The target is a bacterial plasmid stabilization protein.

Target sequence: MTYRVVFAPEAEAQLIDLYRFIAEAAAPSIAAAYTEAIIRSCETLAHFPQRGIARDDIRPGLRMTHFKKKTMIAYSIMDETVAVIGIFYGGQDYGALLGGT

Starting antibody Fv, with heavy (HC) and light (LC) chains each numbered sequentially: VH: EVQLVQSGAEVKKPGASVKVSCKASGYTFTNYSMHWVRQAPGQGLEWIGGILAAIGTPKYRQKFQGRVTMTADTSTSTVYMELSSLRSEDTAVYYCARLALDEEDLTLHLAFDVWGQGTLVTVSS VL: DVQVTQSPSSLSASVGDRVTITCRSSQSLYDSPEPIGFSWYLHKPGKAPQLLIYEISNRASGVPDRFSGSGSGTDFTLTISSLQPEDFATYYCMQASVHLSTFGQGTKVEIK

A model of the two together, with the target as the first chain:
Amino acid sequence: MTYRVVFAPEAEAQLIDLYRFIAEAAAPSIAAAYTEAIIRSCETLAHFPQRGIARDDIRPGLRMTHFKKKTMIAYSIMDETVAVIGIFYGGQDYGALLGGT
Amino acid sequence: EVQLVQSGAEVKKPGASVKVSCKASGYTFTNYSMHWVRQAPGQGLEWIGGILAAIGTPKYRQKFQGRVTMTADTSTSTVYMELSSLRSEDTAVYYCARLALDEEDLTLHLAFDVWGQGTLVTVSS
Amino acid sequence: DVQVTQSPSSLSASVGDRVTITCRSSQSLYDSPEPIGFSWYLHKPGKAPQLLIYEISNRASGVPDRFSGSGSGTDFTLTISSLQPEDFATYYCMQASVHLSTFGQGTKVEIK
Repeated sequence: MTYRVVFAPEAEAQLIDLYRFIAEAAAPSIAAAYTEAIIRSCETLAHFPQRGIARDDIRPGLRMTHFKKKTMIAYSIMDETVAVIGIFYGGQDYGALLGGT
Repeated sequence: EVQLVQSGAEVKKPGASVKVSCKASGYTFTNYSMHWVRQAPGQGLEWIGGILAAIGTPKYRQKFQGRVTMTADTSTSTVYMELSSLRSEDTAVYYCARLALDEEDLTLHLAFDVWGQGTLVTVSS
Repeated sequence: DVQVTQSPSSLSASVGDRVTITCRSSQSLYDSPEPIGFSWYLHKPGKAPQLLIYEISNRASGVPDRFSGSGSGTDFTLTISSLQPEDFATYYCMQASVHLSTFGQGTKVEIK
């Protein structure tokens, strides 16, 4: 069974901001490589979306998975769609950012 | 082995300029930014600015704007810092430092993981 | 501009003592729209500074586990659980963004 993966506007904005941060701190090539790899990782959720950890304690229906140990990917599953709702880098307080229902 | 090797000590008169070099080895130079930090006698560490090695884009602390120029030469893996209109209070040890990047997962840590040995710049009449 | 206030300016301690150094930043890590780093450095005369702790609590490679970092928001702490002879040095915290890096004024740890 294959799910459709979509990015919420907030997740798209977070990805653009992460690109800018890495490009300004290190190099544009590093920024491109990292953010493209995040996108590919999110797309693999189409095949096994339950592999992330359920975090209903933060928000009903929330699931979380890591990308390369420093990035947290927040997503939810509805019907045959995986919605990526947040991309958090480093020590961001994703619990507080996601917990406001 | 990752190393940053700086040029030797300099003695300058007020009003002159100094150019300090920092040669990198043991890592992919163009993946990292390089920063300069100084310590005047009896003082703490002070960040001067940094440069993106790949594209040569510098950022400077406002205090140094107009007096500092940072450049990068990718063919020699070397960063330069030039400080002009020198004053006696510019007497300090100048360090280059690399901003940390984990090359395996491409993660930035906003910290200086490797430092050069330092270059003493003395400004005296 | 970000200001980072480090305390104490100096302290005297004996080998085996637990040492605590604090920093306070004028800008909260949680209120920034951009990533901010917080790190700790050891500096001995005639040597380059050495990274001890990055991102608040992560030990740099080769740093002994007697060094630990903690904190959140604006308040940060470096702890040395059992001071060793090689730990007598000046310690600096640093808050960094892509635009600006700001060091605390330093804490000199001296032998009692």

Nothing here is measured: all structures and effects on binding are computed predictions.

## Candidate 1: HC L52->F

Applied to the starting sequence, HC L52->F is predicted to disfavor binding strongly. The leucine, in CDR-H2, rests against target E24, A25 and A26 at the end of a helix. With phenylalanine, no reliable bound arrangement emerges, perhaps because the ring needs more room than this surface allows. The starting design remains the parent sequence.

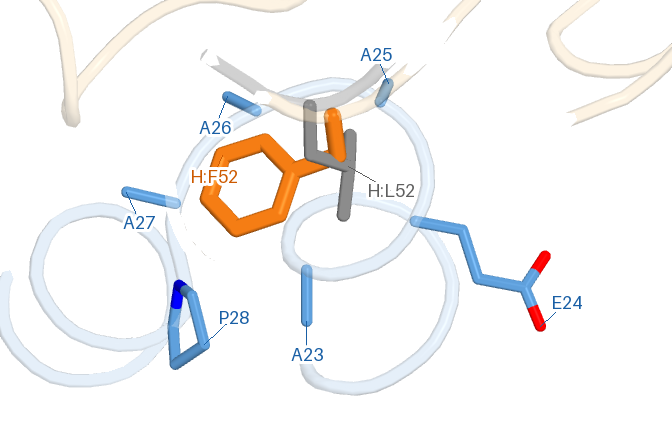
HC L52->F beside target residues A23 to P28, with the old side chain gray, the new one orange and the target blue. Only one of the repeated predictions is pictured each time, with dashes for its possible hydrogen bonds; some don't hold up in repeat predictions, and the text doesn't count them.

## Candidate 2: HC N31->Y

Should HC N31->Y be made, recognition of the target is expected to deteriorate sharply. This CDR-H1 asparagine lies against target I30. The tyrosine variant cannot be placed with confidence, so crowding is only a possible explanation. The asparagine stays.

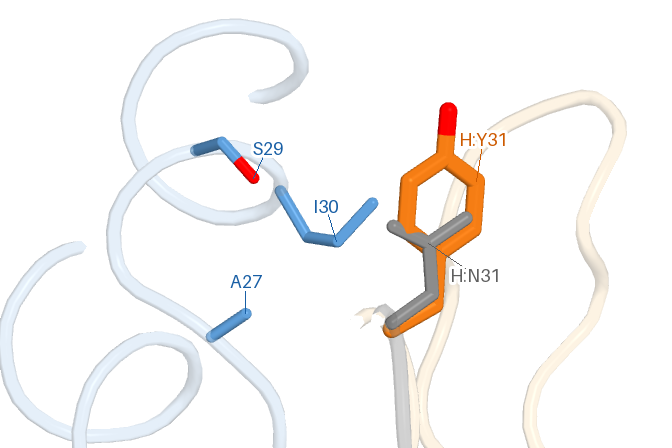
HC N31->Y, overlaid on the parent's pose, with target A27, S29 and I30.

## Candidate 3: HC L108->V

HC L108->V seems to enhance predicted affinity. In CDR-H3, the leucine contacts target F21 and A25 while its backbone hydrogen-bonds to target K70 and Y89. Valine keeps all of this and adds target I22.

Its neighbors also gain contacts, HC T107 with target Y34 and HC H109 with target K70, although HC L52 loses target A25. The beta-branched side chain may help seat the whole loop. This candidate becomes the parent sequence.

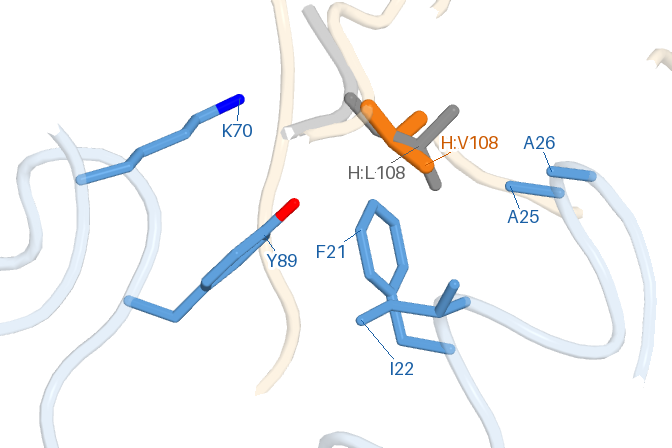
HC L108->V with target F21, I22, A25, A26, K70 and Y89.

## Candidate 4: HC L110->G

If you make HC L110->G in this binder, modelled binding goes down steeply. The CDR-H3 leucine covers target F21, and the glycine variant yields no dependable complex. Glycine probably both uncovers the aromatic ring and loosens the loop. The replacement is dropped.

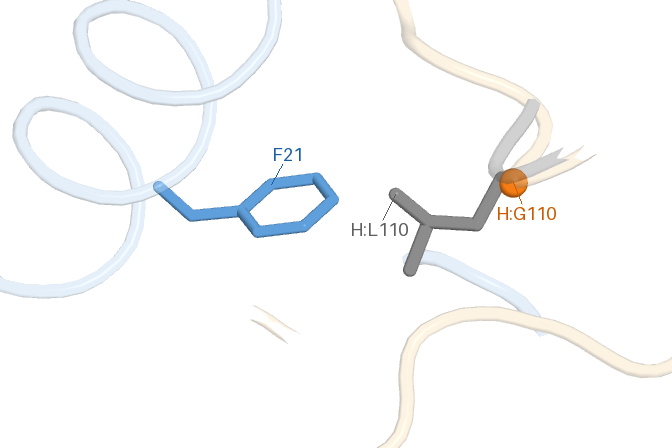
HC L110->G, overlaid on the parent's pose, with target F21.

## Candidate 5: HC L101->V

Applied to the parent sequence, HC L101->V is computed to be binding-neutral. The CDR-H3 leucine reaches target I30, whereas the shorter valine only grazes target A26, and HC V108 loses target A25. The I30 contact appears dispensable, possibly because HC N31 and HC L106 also cover that target residue. The parent sequence is unchanged.

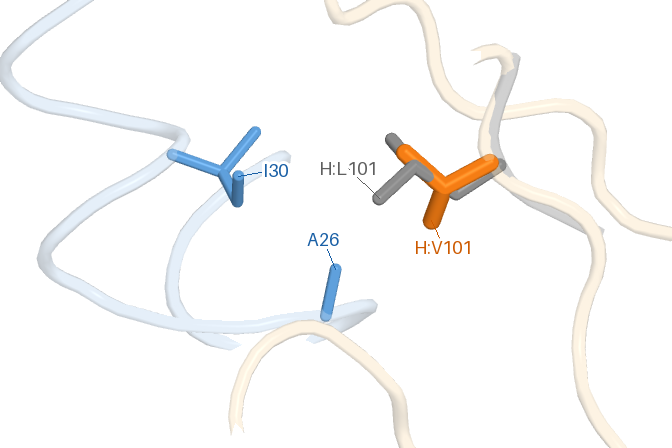
HC L101->V with target A26 and I30.

## Candidate 6: HC V108->M

Should HC V108->M be made, predicted recognition will deteriorate greatly. Methionine retains valine's contacts with target F21, I22 and A25, keeps both backbone hydrogen bonds, and even adds target A26. The contacts therefore do not explain the loss, though ordering a flexible side chain may carry a cost. Valine stays.

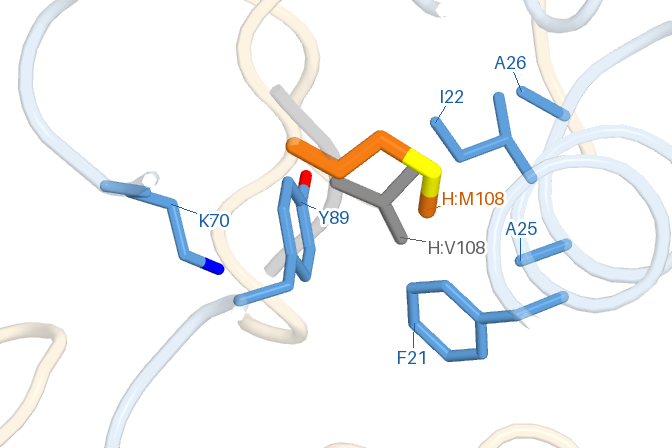
HC V108->M with target F21, I22, A25, A26, K70 and Y89.

## Candidate 7: HC Y32->V

HC Y32->V seems to diminish modelled affinity severely. The CDR-H1 tyrosine only brushes target A26, and valine is similarly marginal against target A25 and A26. HC S33 gains a backbone hydrogen bond with target A25, but CDR-H3 suffers: HC L101, T107 and V108 lose target I30, Y34 and A25, respectively. This suggests that the tyrosine supports the neighboring loop, and it is retained.

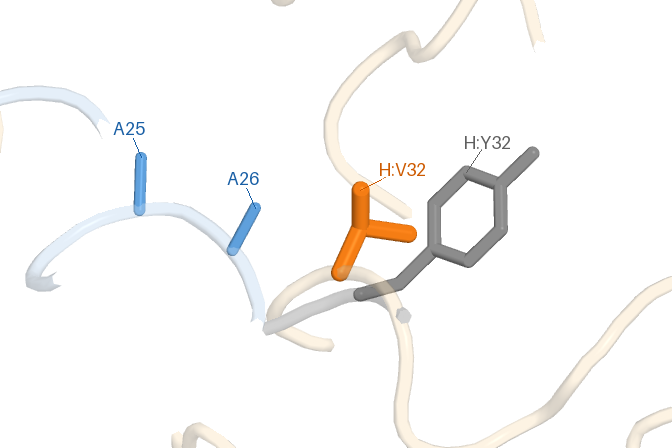
HC Y32->V with target A25 and A26.

## Candidate 8: LC P33->A

If you make LC P33->A, predicted binding to the target goes far down. The backbone of this CDR-L1 proline hydrogen-bonds to target Q92, while alanine has no lasting target contact. Target K70 gains packing from LC E55 and loses it from HC H109. Proline restricts backbone rotation, so it plausibly holds the loop in a shape suited to the hydrogen bond. The parent sequence keeps it.

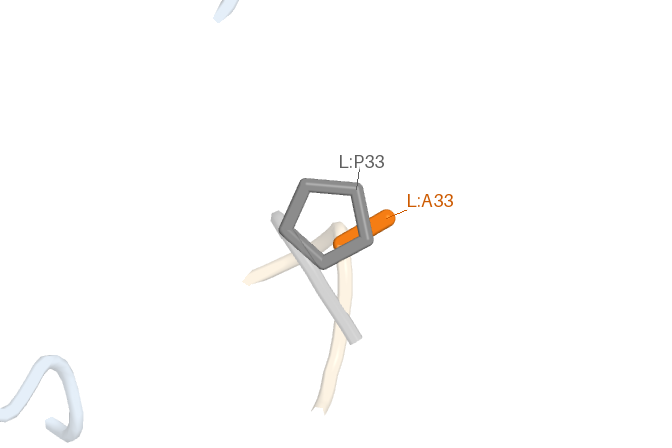
LC P33->A, with no target residue near enough to be drawn.

## Candidate 9: HC S33->Y

Applied to the parent sequence, HC S33->Y strongly disfavors computed binding. The CDR-H1 serine hydrogen-bonds to the backbone of target A25. Tyrosine trades that bond for packing against target E24, A25 and A26. HC L52 shifts from target E24 to A27, and HC I55 picks up target P28. The added packing apparently cannot make up for a small, well-placed hydroxyl, and serine stays.

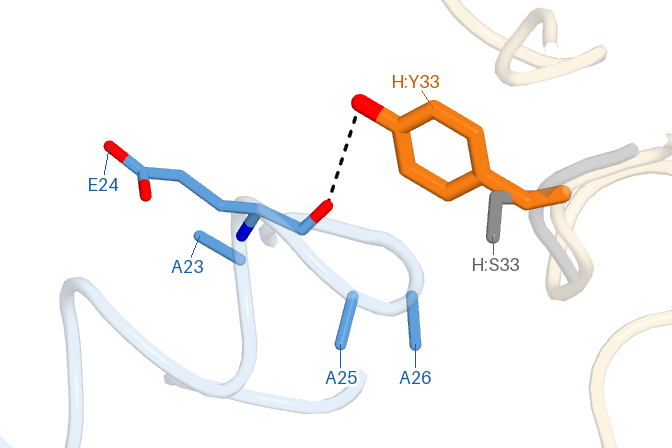
HC S33->Y with target A23, E24, A25 and A26.

## Candidate 10: HC Y32->L

Should HC Y32->L be made, recognition is predicted to deteriorate. Like valine, leucine only skims target A25 and A26. HC N31 and S33 gain backbone hydrogen bonds with target A27 and A25, yet HC T107, V108 and H109 lose target Y34, A25 and K70, respectively. The penalty is milder than with valine, perhaps because leucine fills more of the space left by the ring. Tyrosine is kept.

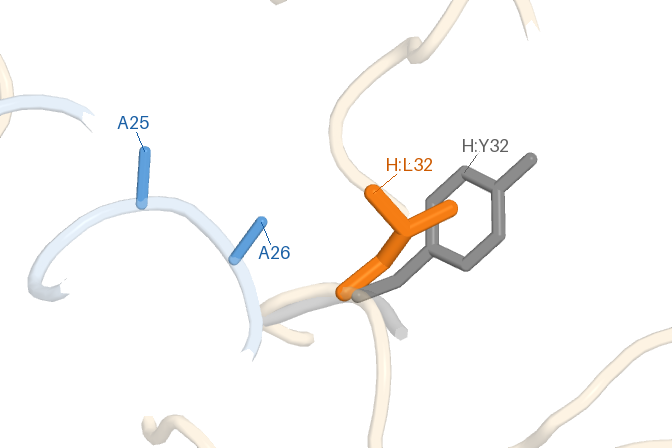
HC Y32->L with target A25 and A26.

## Candidate 11: HC L101->W

HC L101->W seems to diminish computed affinity. Tryptophan keeps the contact with target I30 and adds target A26. However, HC L106 moves from target I30 to Y34, and HC H109 loses target K70. Since valine is tolerated here, the likely problem is a bulky ring rearranging CDR-H3. The replacement is not carried forward.

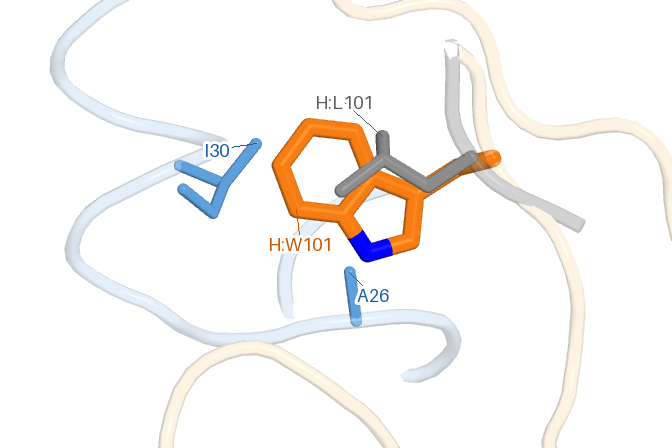
HC L101->W with target A26 and I30.

## Candidate 12: HC L52->V

If you make HC L52->V in this binder, predicted binding goes up. In the parent sequence, leucine touches target E24 and A26, and valine keeps only E24. Nearby HC I55 now meets target P28, while HC D105 and H109 lose packing against target K68 and K70.

Taken with the phenylalanine result, this suggests that a compact side chain lets CDR-H2 settle more comfortably at the helix end. The replacement joins HC L108->V in the parent sequence.

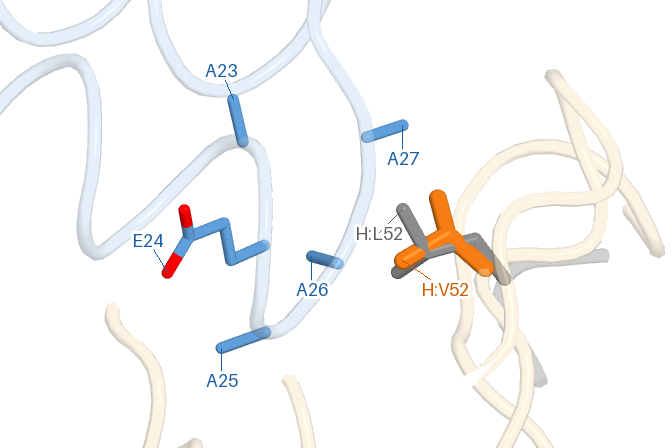
HC L52->V with target residues A23 to A27.

## Candidate 13: HC T107->E

Applied to the parent sequence, HC T107->E is expected to favor binding. The CDR-H3 threonine simply leans on target Y34 and K70. Glutamate keeps those contacts, reaches target K69, and hydrogen-bonds to target Y34 and the backbone of target K69 and K70. HC D105 also forms salt bridges with target K68 and K69.

A carboxylate can accept several hydrogen bonds, and its charge complements this lysine-rich loop, which probably accounts for the gain. This candidate becomes the parent sequence.

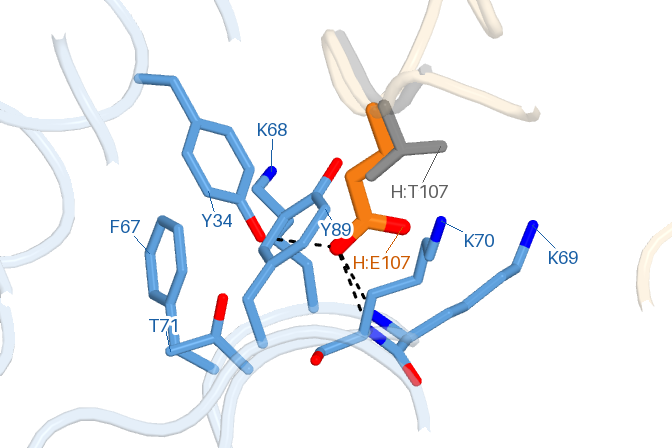
HC T107->E with target Y34, F67 to T71, and Y89.

## Candidate 14: HC V108->F

Should HC V108->F be made, modelled recognition will continue essentially unaltered. Phenylalanine preserves valine's contacts and backbone hydrogen bonds and adds packing with target Y89. HC H109 regains target K70 and LC E34 meets target F21, but HC L110 loses target F21 and LC V98 loses target A25. These changes may cancel out, and size alone evidently does not govern this position. Valine remains.

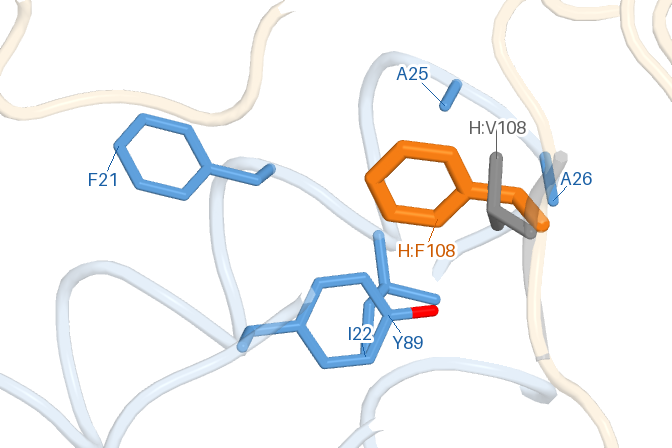
HC V108->F with target F21, I22, A25, A26 and Y89.

## Candidate 15: HC E107->Y

HC E107->Y seems to diminish predicted affinity. Tyrosine lies against target K70, Y89 and G90 but makes none of glutamate's hydrogen bonds. Salt bridges from HC D102 to target K69 and from HC D105 to target K68 disappear, and HC V108 loses target I22. Aromatic packing looks like a poor substitute for the polar network, and glutamate stays.

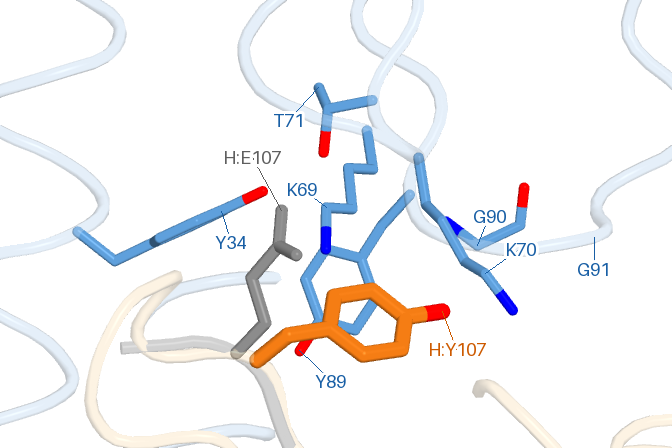
HC E107->Y with target Y34, K69 to T71, and Y89 to G91.

## The resulting design

Candidate 13, carrying HC L52->V/T107->E/L108->V, ranks best overall. It is predicted to bind far better than the starting sequence, with a confidently modelled interface.

Its sequence: VH: EVQLVQSGAEVKKPGASVKVSCKASGYTFTNYSMHWVRQAPGQGLEWIGGIVAAIGTPKYRQKFQGRVTMTADTSTSTVYMELSSLRSEDTAVYYCARLALDEEDLEVHLAFDVWGQGTLVTVSS VL: DVQVTQSPSSLSASVGDRVTITCRSSQSLYDSPEPIGFSWYLHKPGKAPQLLIYEISNRASGVPDRFSGSGSGTDFTLTISSLQPEDFATYYCMQASVHLSTFGQGTKVEIK

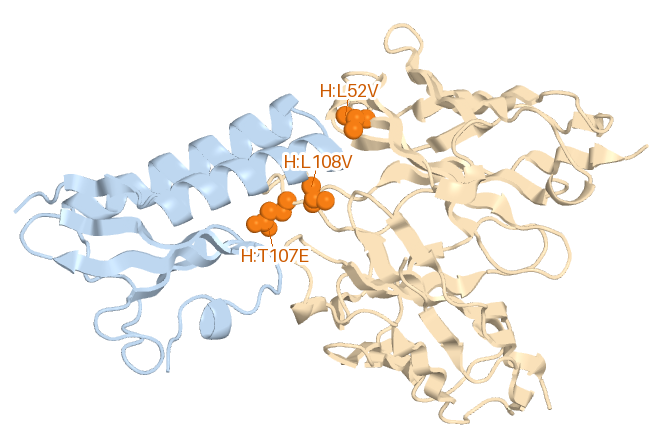
The final complex, with the target pale blue, the binder pale orange and side chains that differ from the start as orange spheres.

## What this target wants

The predictions favor nonpolar cover over target F21, I22 and A25, supplied by HC L99, V108 and L110 with LC P35 and V98. At HC 108, whose backbone also bonds to target K70 and Y89, valine or phenylalanine suits best. Target K68 to K70 calls for acidic partners: glutamate at HC 107, supported by HC D102, HC D105 and LC E55.

Around target E24 and A25, compact residues are favored, namely serine at HC 33 and valine at HC 52, alongside the salt bridge from HC K59 to target E24. HC Y32 and LC P33 are worth preserving, probably for loop shape.

The predictions argue against large aromatics at HC 31, 33, 52, 101 and 107, methionine at HC 108, and glycine at HC 110. Extra contacts at one position do not ensure better predicted binding, especially when hydrogen bonds or neighboring contacts are lost.